The binder covers a mostly helical face of a bAvd-like domain-containing protein from Bacteroidota, where aromatic and aliphatic side chains lie alongside charged ones.

Target sequence: MAIYDNLPVFKETYDLLLQFIRLSNGLQRDFRYTIGERLRSVMMDLCIDIYRANADREKLTFIATAREKVVAIKIQIRVLHDTRQISTKQYAQLIDHIESISKQLASWNKYVKKQRTENELK

Our starting minibinder, 85 residues long: NEFSDYLDELLEEPEITKELAEKALELQNKAREKATAAGDLFELIEIAANGSHLAELYSQSKEGDPELVKKIRESKEKARAAFNN

The two are predicted to dock like this:
Amino acid sequence: MAIYDNLPVFKETYDLLLQFIRLSNGLQRDFRYTIGERLRSVMMDLCIDIYRANADREKLTFIATAREKVVAIKIQIRVLHDTRQISTKQYAQLIDHIESISKQLASWNKYVKKQRTENELK
Amino acid sequence: NEFSDYLDELLEEPEITKELAEKALELQNKAREKATAAGDLFELIEIAANGSHLAELYSQSKEGDPELVKKIRESKEKARAAFNN
């Protein structure tokens, strides 16, 4: 409930999911029920990974699986653009979101690793 | 919601008994049914994440009952499936 307001990476990921759901209504039927549904599912699972990373003490596993899903999402968005299912403008907007999410996850990963190392040296 | 709050309390328990896990599953189901009826995508994501966390915690418990873990995971998958509809 508060996570949307207090964790910027979760907010941006959830907002990306909503944007894609709206965009997916415009996909041709074959793409909507294949790559479109697959992409919705992986974006939802990315939200879940980020939620778990926030809630769990052992964060690195969830951050790692989230970062793998970012790569999968980038590839599938590129396929939608290469098959002309989304415009260059739509592609750019989606990629801007996912790159911002990628940077935030990378920073979070570094922070968690730094905290773990500092705790072990104390 | 009550499921999220109860799970936070369970994190403080030294051991999750079957009785505690059964109560948590009841709250999980109640929260899922309410969120599904409301079409609340955000709540369904939270319930799926919390259900996954509960299943992991209880499966690692000495009293971990595989059939109850299965029910918890099934309820979590229902929240995930309702999201995709």
């Amino acid at each position: 409930m508060a996570i949307y307001d207090n964790l910027p990476v979760f907010k941006e990921t959830y907002d990306l999911l909503l944007q894609f759901i709206r965009l997916s209504n415009g996909l041709q039927r074959d793409f909507r029920y294949t790559i479109g549904e697959r992409l919705r599912s992986v974006m939802m699972d990315l939200c879940i990974d980020i939620y778990r990373a926030n809630a769990d003490r052992e964060k690195l596993t969830f951050i790692a699986t989230a970062r793998e899903k970012v790569v999968a999402i980038k590839i599938q968005i590129r396929v939608l653009h290469d098959t002309r299912q989304i415009s260059t403008k739509q592609y750019a907007q989606l990629i801007d979101h996912i790159e911002s999410i990628s940077k935030q996850l990378a920073s979070w990963n570094k922070y968690v690793k730094k905290q773990r190392t500092e705790n072990e040296l104390k | 919601n009550e499921f999220s709050d109860y799970l936070d309390e369970l994190l403080e328990e030294p051991e999750i008994t079957k009785e505690l896990a059964e109560k948590a599953l009841e709250l999980q189901n109640k929260a899922r049914e309410k969120a599904t009826a409301a079409g609340d995508l955000f709540e369904l994501i939270e319930i799926a994440a919390n259900g996954s966390h509960l299943a992991e915690l209880y499966s690692q418990s000495k009293e971990g009952d595989p059939e109850l873990v299965k029910k918890i995971r099934e309820s979590k998958e229902k929240a995930r499936a309702a999201f995709n509809n």

All structures and outcomes here come from computation rather than experiment. Each design makes one or more swaps in the current lead, which at first is the starting binder.

## Design 1: positions 45 and 46

Q: How does I45L+E46Y fare against the current lead?

A: It is predicted to fare far worse. In the lead's third helix, I45 nestles among target F10, Y14, M44 and C47, while E46 rests on target Y51. The variant has no reliable placement. Leucine's different branching or tyrosine's bulk may spoil the fit, but we cannot separate the two.

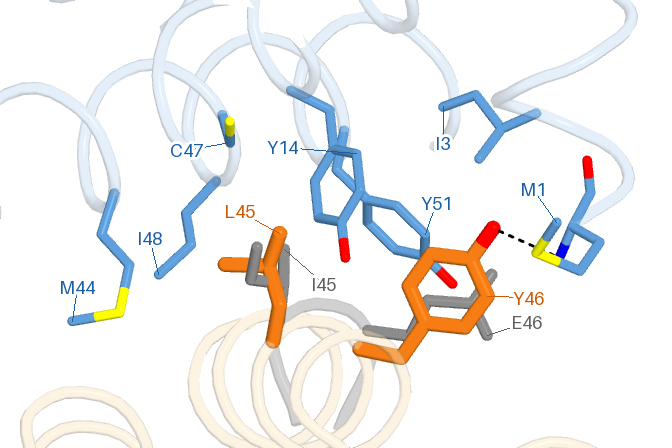
I45L+E46Y near target Y14, M44, C47 and Y51, with old side chains gray, new ones orange and target residues blue. The close-ups each come from a single predicted structure, whose polar contacts are dashed; the description keeps to bonds found in a majority of the models.

## Design 2: positions 45 and 80

Q: Rate I45V+R80T: helps, hurts, or neutral?

A: It hurts badly in the prediction, leaving no trustworthy pose. The lead's R80, in the fourth helix, hydrogen-bonds to target S41, lies against M44 and forms a salt bridge with D45. Threonine lacks that reach and charge, and valine trims the hydrophobic side chain at binder position 45. Either loss could be responsible.

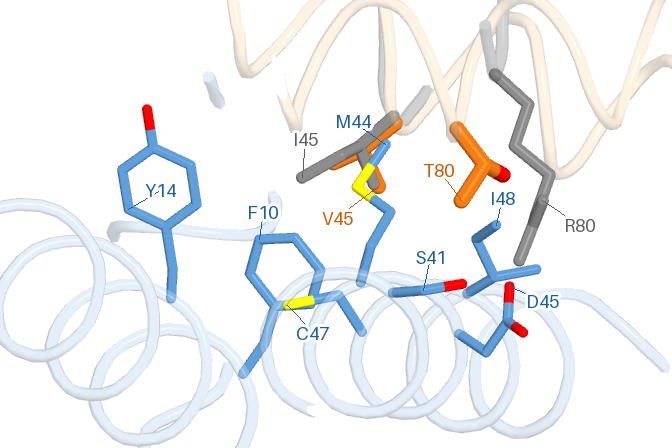
I45V+R80T beside target F10, Y14, S41, M44 and D45.

## Design 3: position 46

Q: Would E46W outcompete the current lead for the target?

A: No, it is expected to lose by a wide margin. Glutamate sits against target Y51, and one might imagine tryptophan stacking there, yet no dependable complex emerges. The indole may be too large for that spot in this binding orientation.

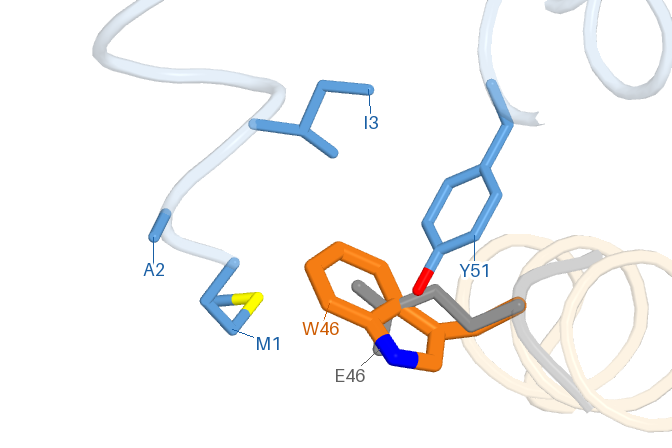
E46W with target M1, I3 and Y51.

## Design 4: position 42

Q: Briefly, how does F42I compare with the current lead?

A: It is predicted to fare about equally, so we keep the lead. In the binder's third helix, F42 contacts target M1, I3, F10 and Y14, whereas isoleucine meets M1, Y4 and Y14. This patch apparently accepts a hydrophobic side chain without a ring.

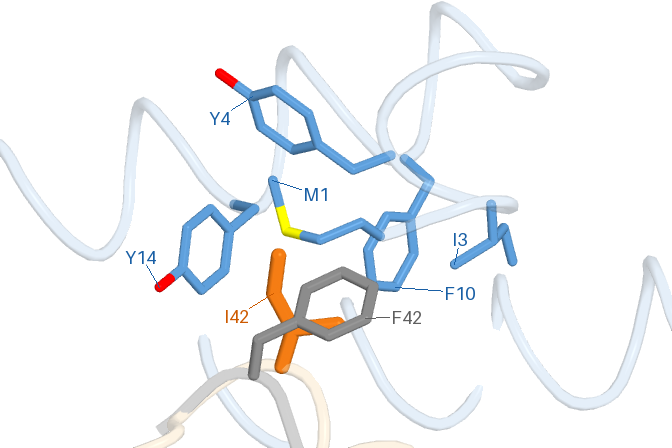
F42I among target M1, I3, Y4, F10 and Y14.

## Design 5: positions 42 and 46

Q: Does F42Y+E46W help, hurt, or make no difference?

A: It is computed to be about neutral, and the lead stays. The binder, however, sits differently. Its residue 42 leaves the patch around target F10 and Y14 for M44 and I48, and its residue 46 leaves target Y51 for L17, I21, R40 and M44. Tryptophan thus finds room elsewhere, which is no evidence that it fits the original site.

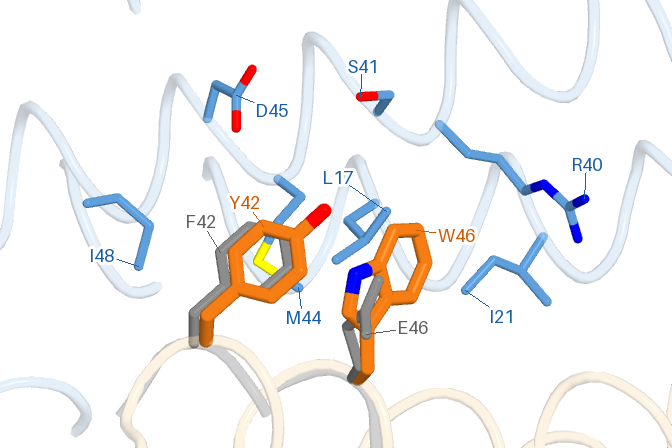
F42Y+E46W near target L17, I21, M44 and I48, with the old binder laid onto the new pose.

## Design 6: positions 1 and 46

Q: Would N1H+E46T beat the current lead to the target?

A: Yes, it is predicted to, and both swaps carry forward. Binder residue 1, in a loop, has no lasting target contact before or after. T46 still leans on target Y51, while binder I45 loses touch with target F10. A compact, uncharged residue may suit the tyrosine ring, but the contacts do not explain the gain, and neither swap is tested alone.

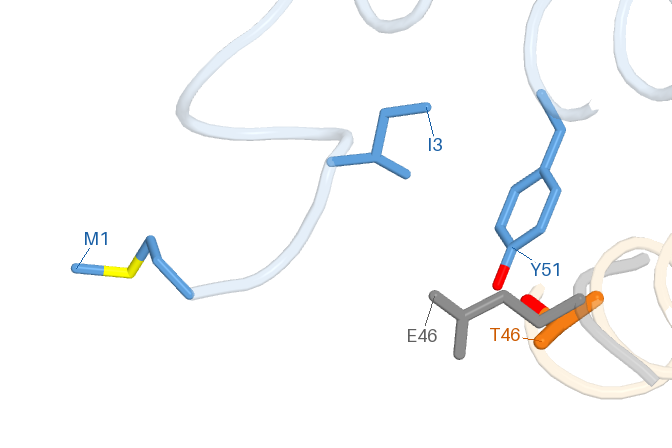
E46T beside target M1, I3 and Y51.

## Design 7: positions 49 and 83

Q: How does A49Y+F83Y fare beside the current lead?

A: Far worse, by prediction. The lead's A49, in the third helix, tucks against target I48 and Y51. Its loop residue F83 touches target I21 and makes a backbone hydrogen bond to R40. The variant cannot be placed with confidence, perhaps because tyrosine overfills alanine's space, or because a hydroxyl is unwelcome near target I21.

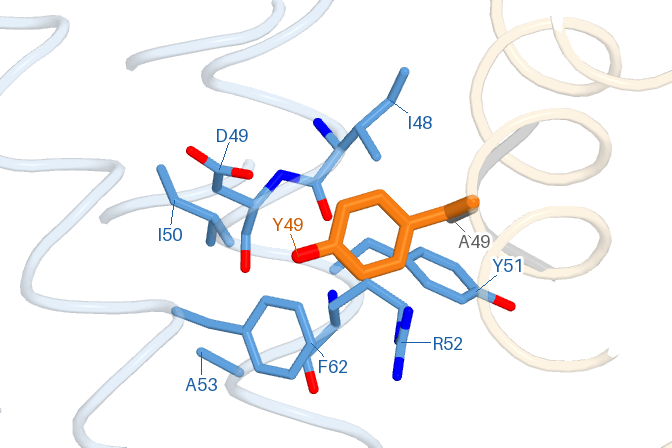
A49Y on the earlier pose, near target I48, Y51 and R52.

## Design 8: positions 42 and 50

Q: Your rating for F42H+N50Q: helpful, harmful, or neutral?

A: Very harmful, as modelled, with no convincing bound arrangement. The lead's F42 lies among target I3, Y4, F10 and Y14, and its N50, further along the same helix, meets target Y51. Histidine may be too polar for the hydrophobic patch, although the longer glutamine could also contribute.

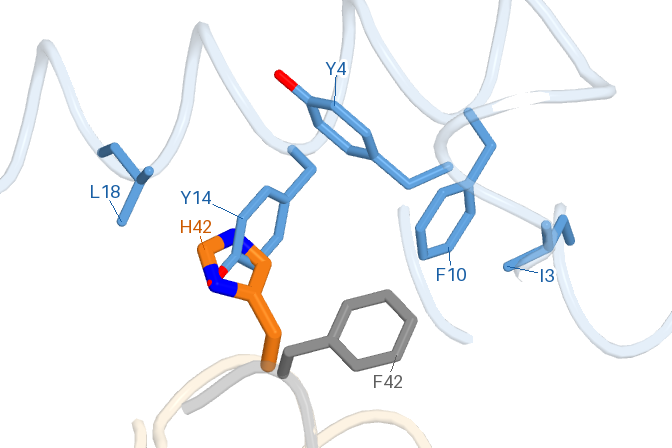
F42H on the earlier pose, among target I3, Y4, F10 and Y14.

## Design 9: positions 45 and 83

Q: Would I45V+F83W outcompete the current lead?

A: No, it is predicted to lose heavily. Binder I45 fits against target Y14, M44 and C47, and binder F83 against target I21, but their replacements' contacts are uncertain. Valine may underfill one site, or tryptophan crowd the other. Valine again has a companion swap, so its own effect stays unknown.

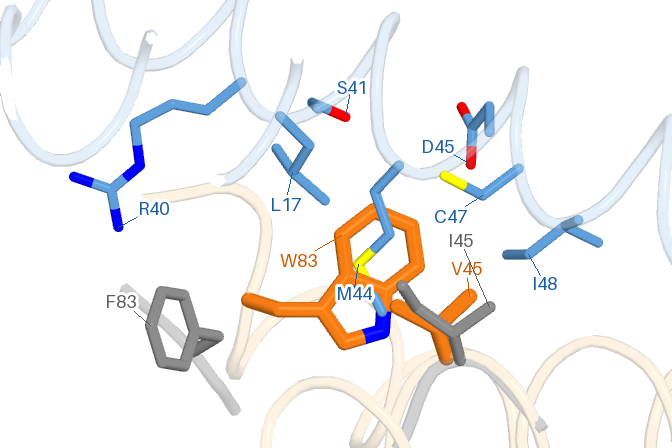
I45V+F83W on the earlier pose, with target L17, R40, M44 and C47.

## Design 10: position 50

Q: In short, how does N50T measure up to the current lead?

A: They are predicted to be about equal, and the swap is not kept. Asparagine rests on target Y51, while threonine only grazes it. That contact seems to contribute little.

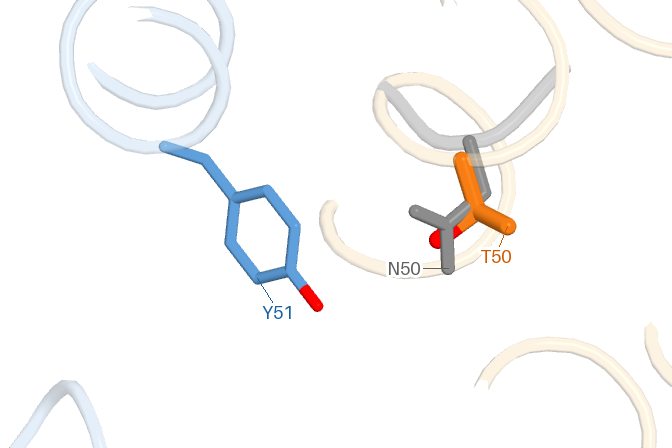
N50T next to target Y51.

## Design 11: positions 79 and 83

Q: Rate A79G+F83R: helps, hurts, or neutral?

A: It is computed to hurt greatly, and the binder's placement becomes unclear. The lead's A79 only brushes target M44, but glycine could loosen the binder's fourth helix. Arginine, meanwhile, brings a charge to where F83 meets the target's hydrophobic I21. Either could account for the drop.

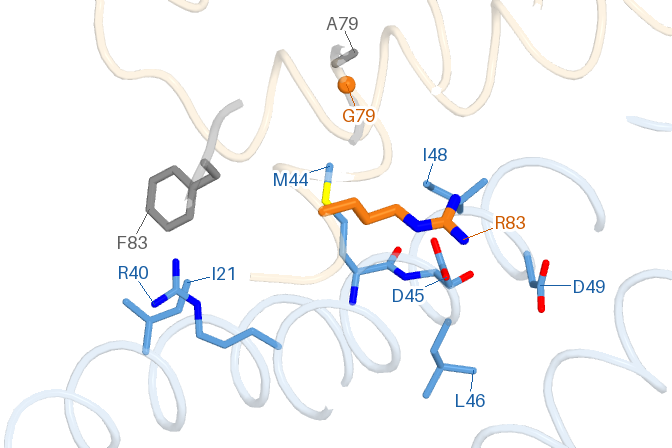
A79G+F83R on the earlier pose, near target I21, R40 and M44.

## Design 12: position 80

Q: Would R80K win a contest with the current lead for the target?

A: Yes, it is expected to, and it becomes the lead. Lysine keeps arginine's salt bridge to target D45 and its contact with M44, gives up the hydrogen bond to S41, and adds packing against I48. Its slim, flexible chain may lie better along these hydrophobic residues while still delivering a positive charge.

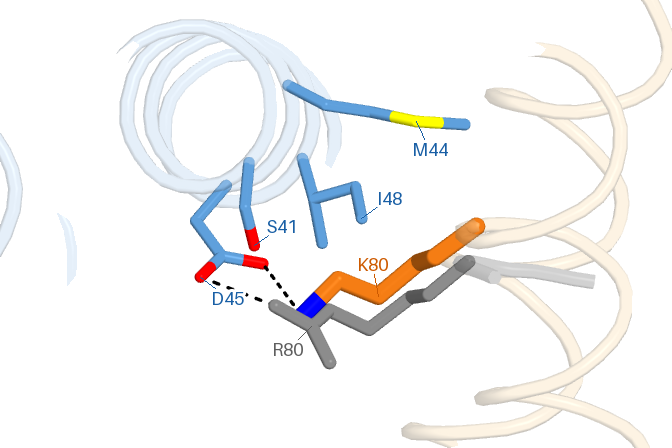
R80K with target S41, M44, D45 and I48.

## Design 13: positions 42 and 53

Q: Can you say how F42L+H53K fares against the current lead?

A: It is predicted to fare better, and we keep both swaps. L42 retains target M1, F10 and Y14, losing the I3 contact and a backbone hydrogen bond to Y14. In the same helix, K53 lies along target R52 as histidine does, and adds a salt bridge to target D56. That pairing plausibly outweighs the repulsion from R52, though neither swap's share is isolated.

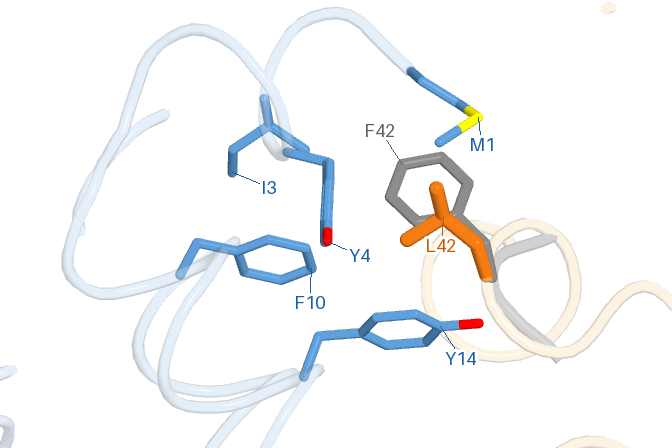
F42L among target M1, I3, F10 and Y14.

## Design 14: positions 45 and 83

Q: Is I45K+F83M helpful, harmful, or neutral?

A: Severely harmful in the prediction, with no credible pose. The lead's I45 sits against target F10, Y14 and C47, where burying a lysine's charge would probably be costly. Methionine also removes the binder ring that covers target I21, so the cause may be shared.

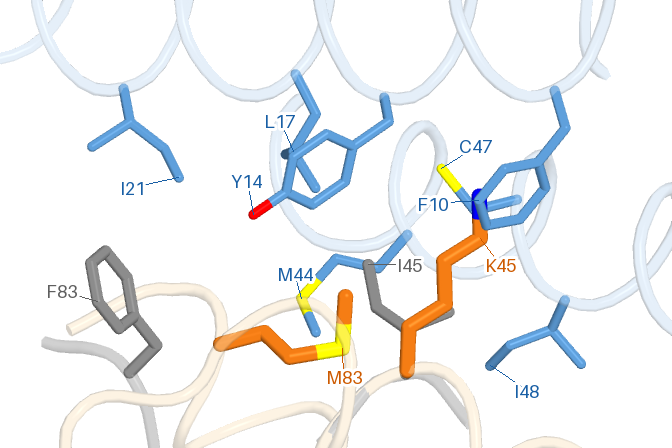
I45K+F83M on the earlier pose, with target F10, Y14, I21 and C47.

## Design 15: position 45

Q: Would I45Y outcompete the current lead?

A: No, it is predicted to fall far behind, and here position 45 changes alone. Isoleucine fits among target F10, Y14 and C47, whereas tyrosine yields no reliable complex. Despite its aromatic neighbours, the site appears too tight for a large ring with a polar tip.

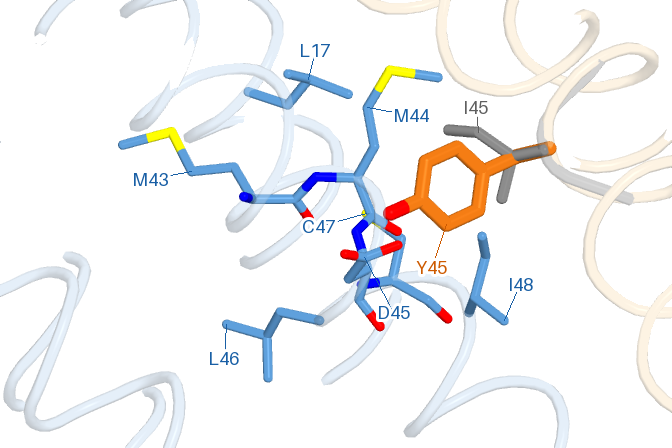
I45Y on the earlier pose, near target L17, M44, C47 and I48.

## Design 16: position 56

Q: How does E56Q do against the current lead?

A: About equally, as computed, so the lead is unchanged. Binder E56 forms a salt bridge with target R52 but sits near the like-charged target D56. Glutamine removes that repulsion and hydrogen-bonds to R52 instead, while binder F83 loses its backbone hydrogen bond to target R40. The gains and losses may cancel.

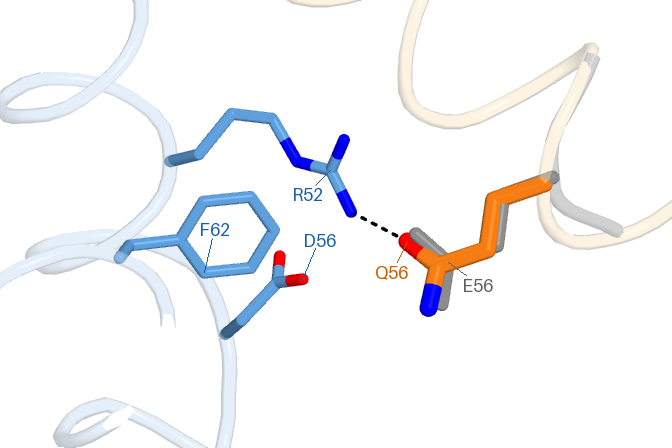
E56Q beside target R52, D56 and F62.

## Design 17: positions 50 and 52

Q: Rate N50D+S52A: helps, hurts, or neutral?

A: It is predicted to hurt, and the lead stands. Binder residue 50 only skims target Y51 either way. In the third helix, S52 hydrogen-bonds to target R52, which alanine scarcely reaches. Binder A49 gains contact with target I48, but the lost hydrogen bond, or aspartate's added charge, seems to matter more.

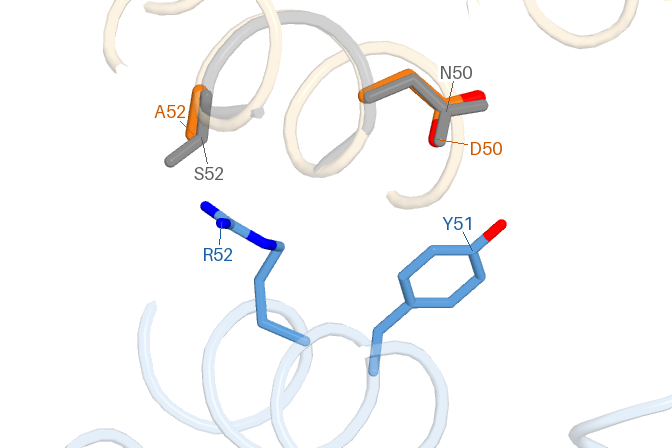
N50D+S52A with target Y51 and R52.

## What the target wants

The overall best design carries N1H+F42L+E46T+H53K+R80K. It is predicted to be far better than the start, and its interface is modelled with confidence.

Its sequence: HEFSDYLDELLEEPEITKELAEKALELQNKAREKATAAGDLLELITIAANGSKLAELYSQSKEGDPELVKKIRESKEKAKAAFNN

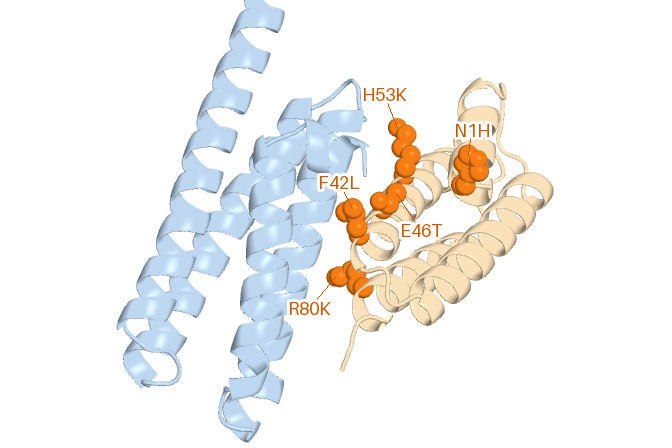
The final complex, with the target pale blue, the binder pale orange and side chains that differ from the start as orange spheres.

The predictions favor a closely fitted hydrophobic stripe along the binder's third helix. Keep I45 against target F10, Y14 and C47: every design replacing it fares far worse, though only tyrosine is tried alone. Position 42 accepts phenylalanine, isoleucine or leucine, and binder L41 covers target Y14 and L17. Toward target I48 and Y51, the best design presents the small T46, A48 and A49. Loop residue F83, on target I21, also looks worth keeping, although it is never swapped by itself.

Around that stripe, the predictions favor complementary polar groups: binder K80 for target D45, binder K53 for target D56, and binder S52 plus glutamate or glutamine at 56 for target R52. Binder position 50 takes asparagine or threonine about equally. In this orientation, the results argue against large aromatics at binder positions 45 and 46. Less certainly, since these come from paired swaps, they also discourage charge at 45 or 83, histidine at 42, bulk at 49, and losing the hydroxyl at 52 or the positive charge at 80.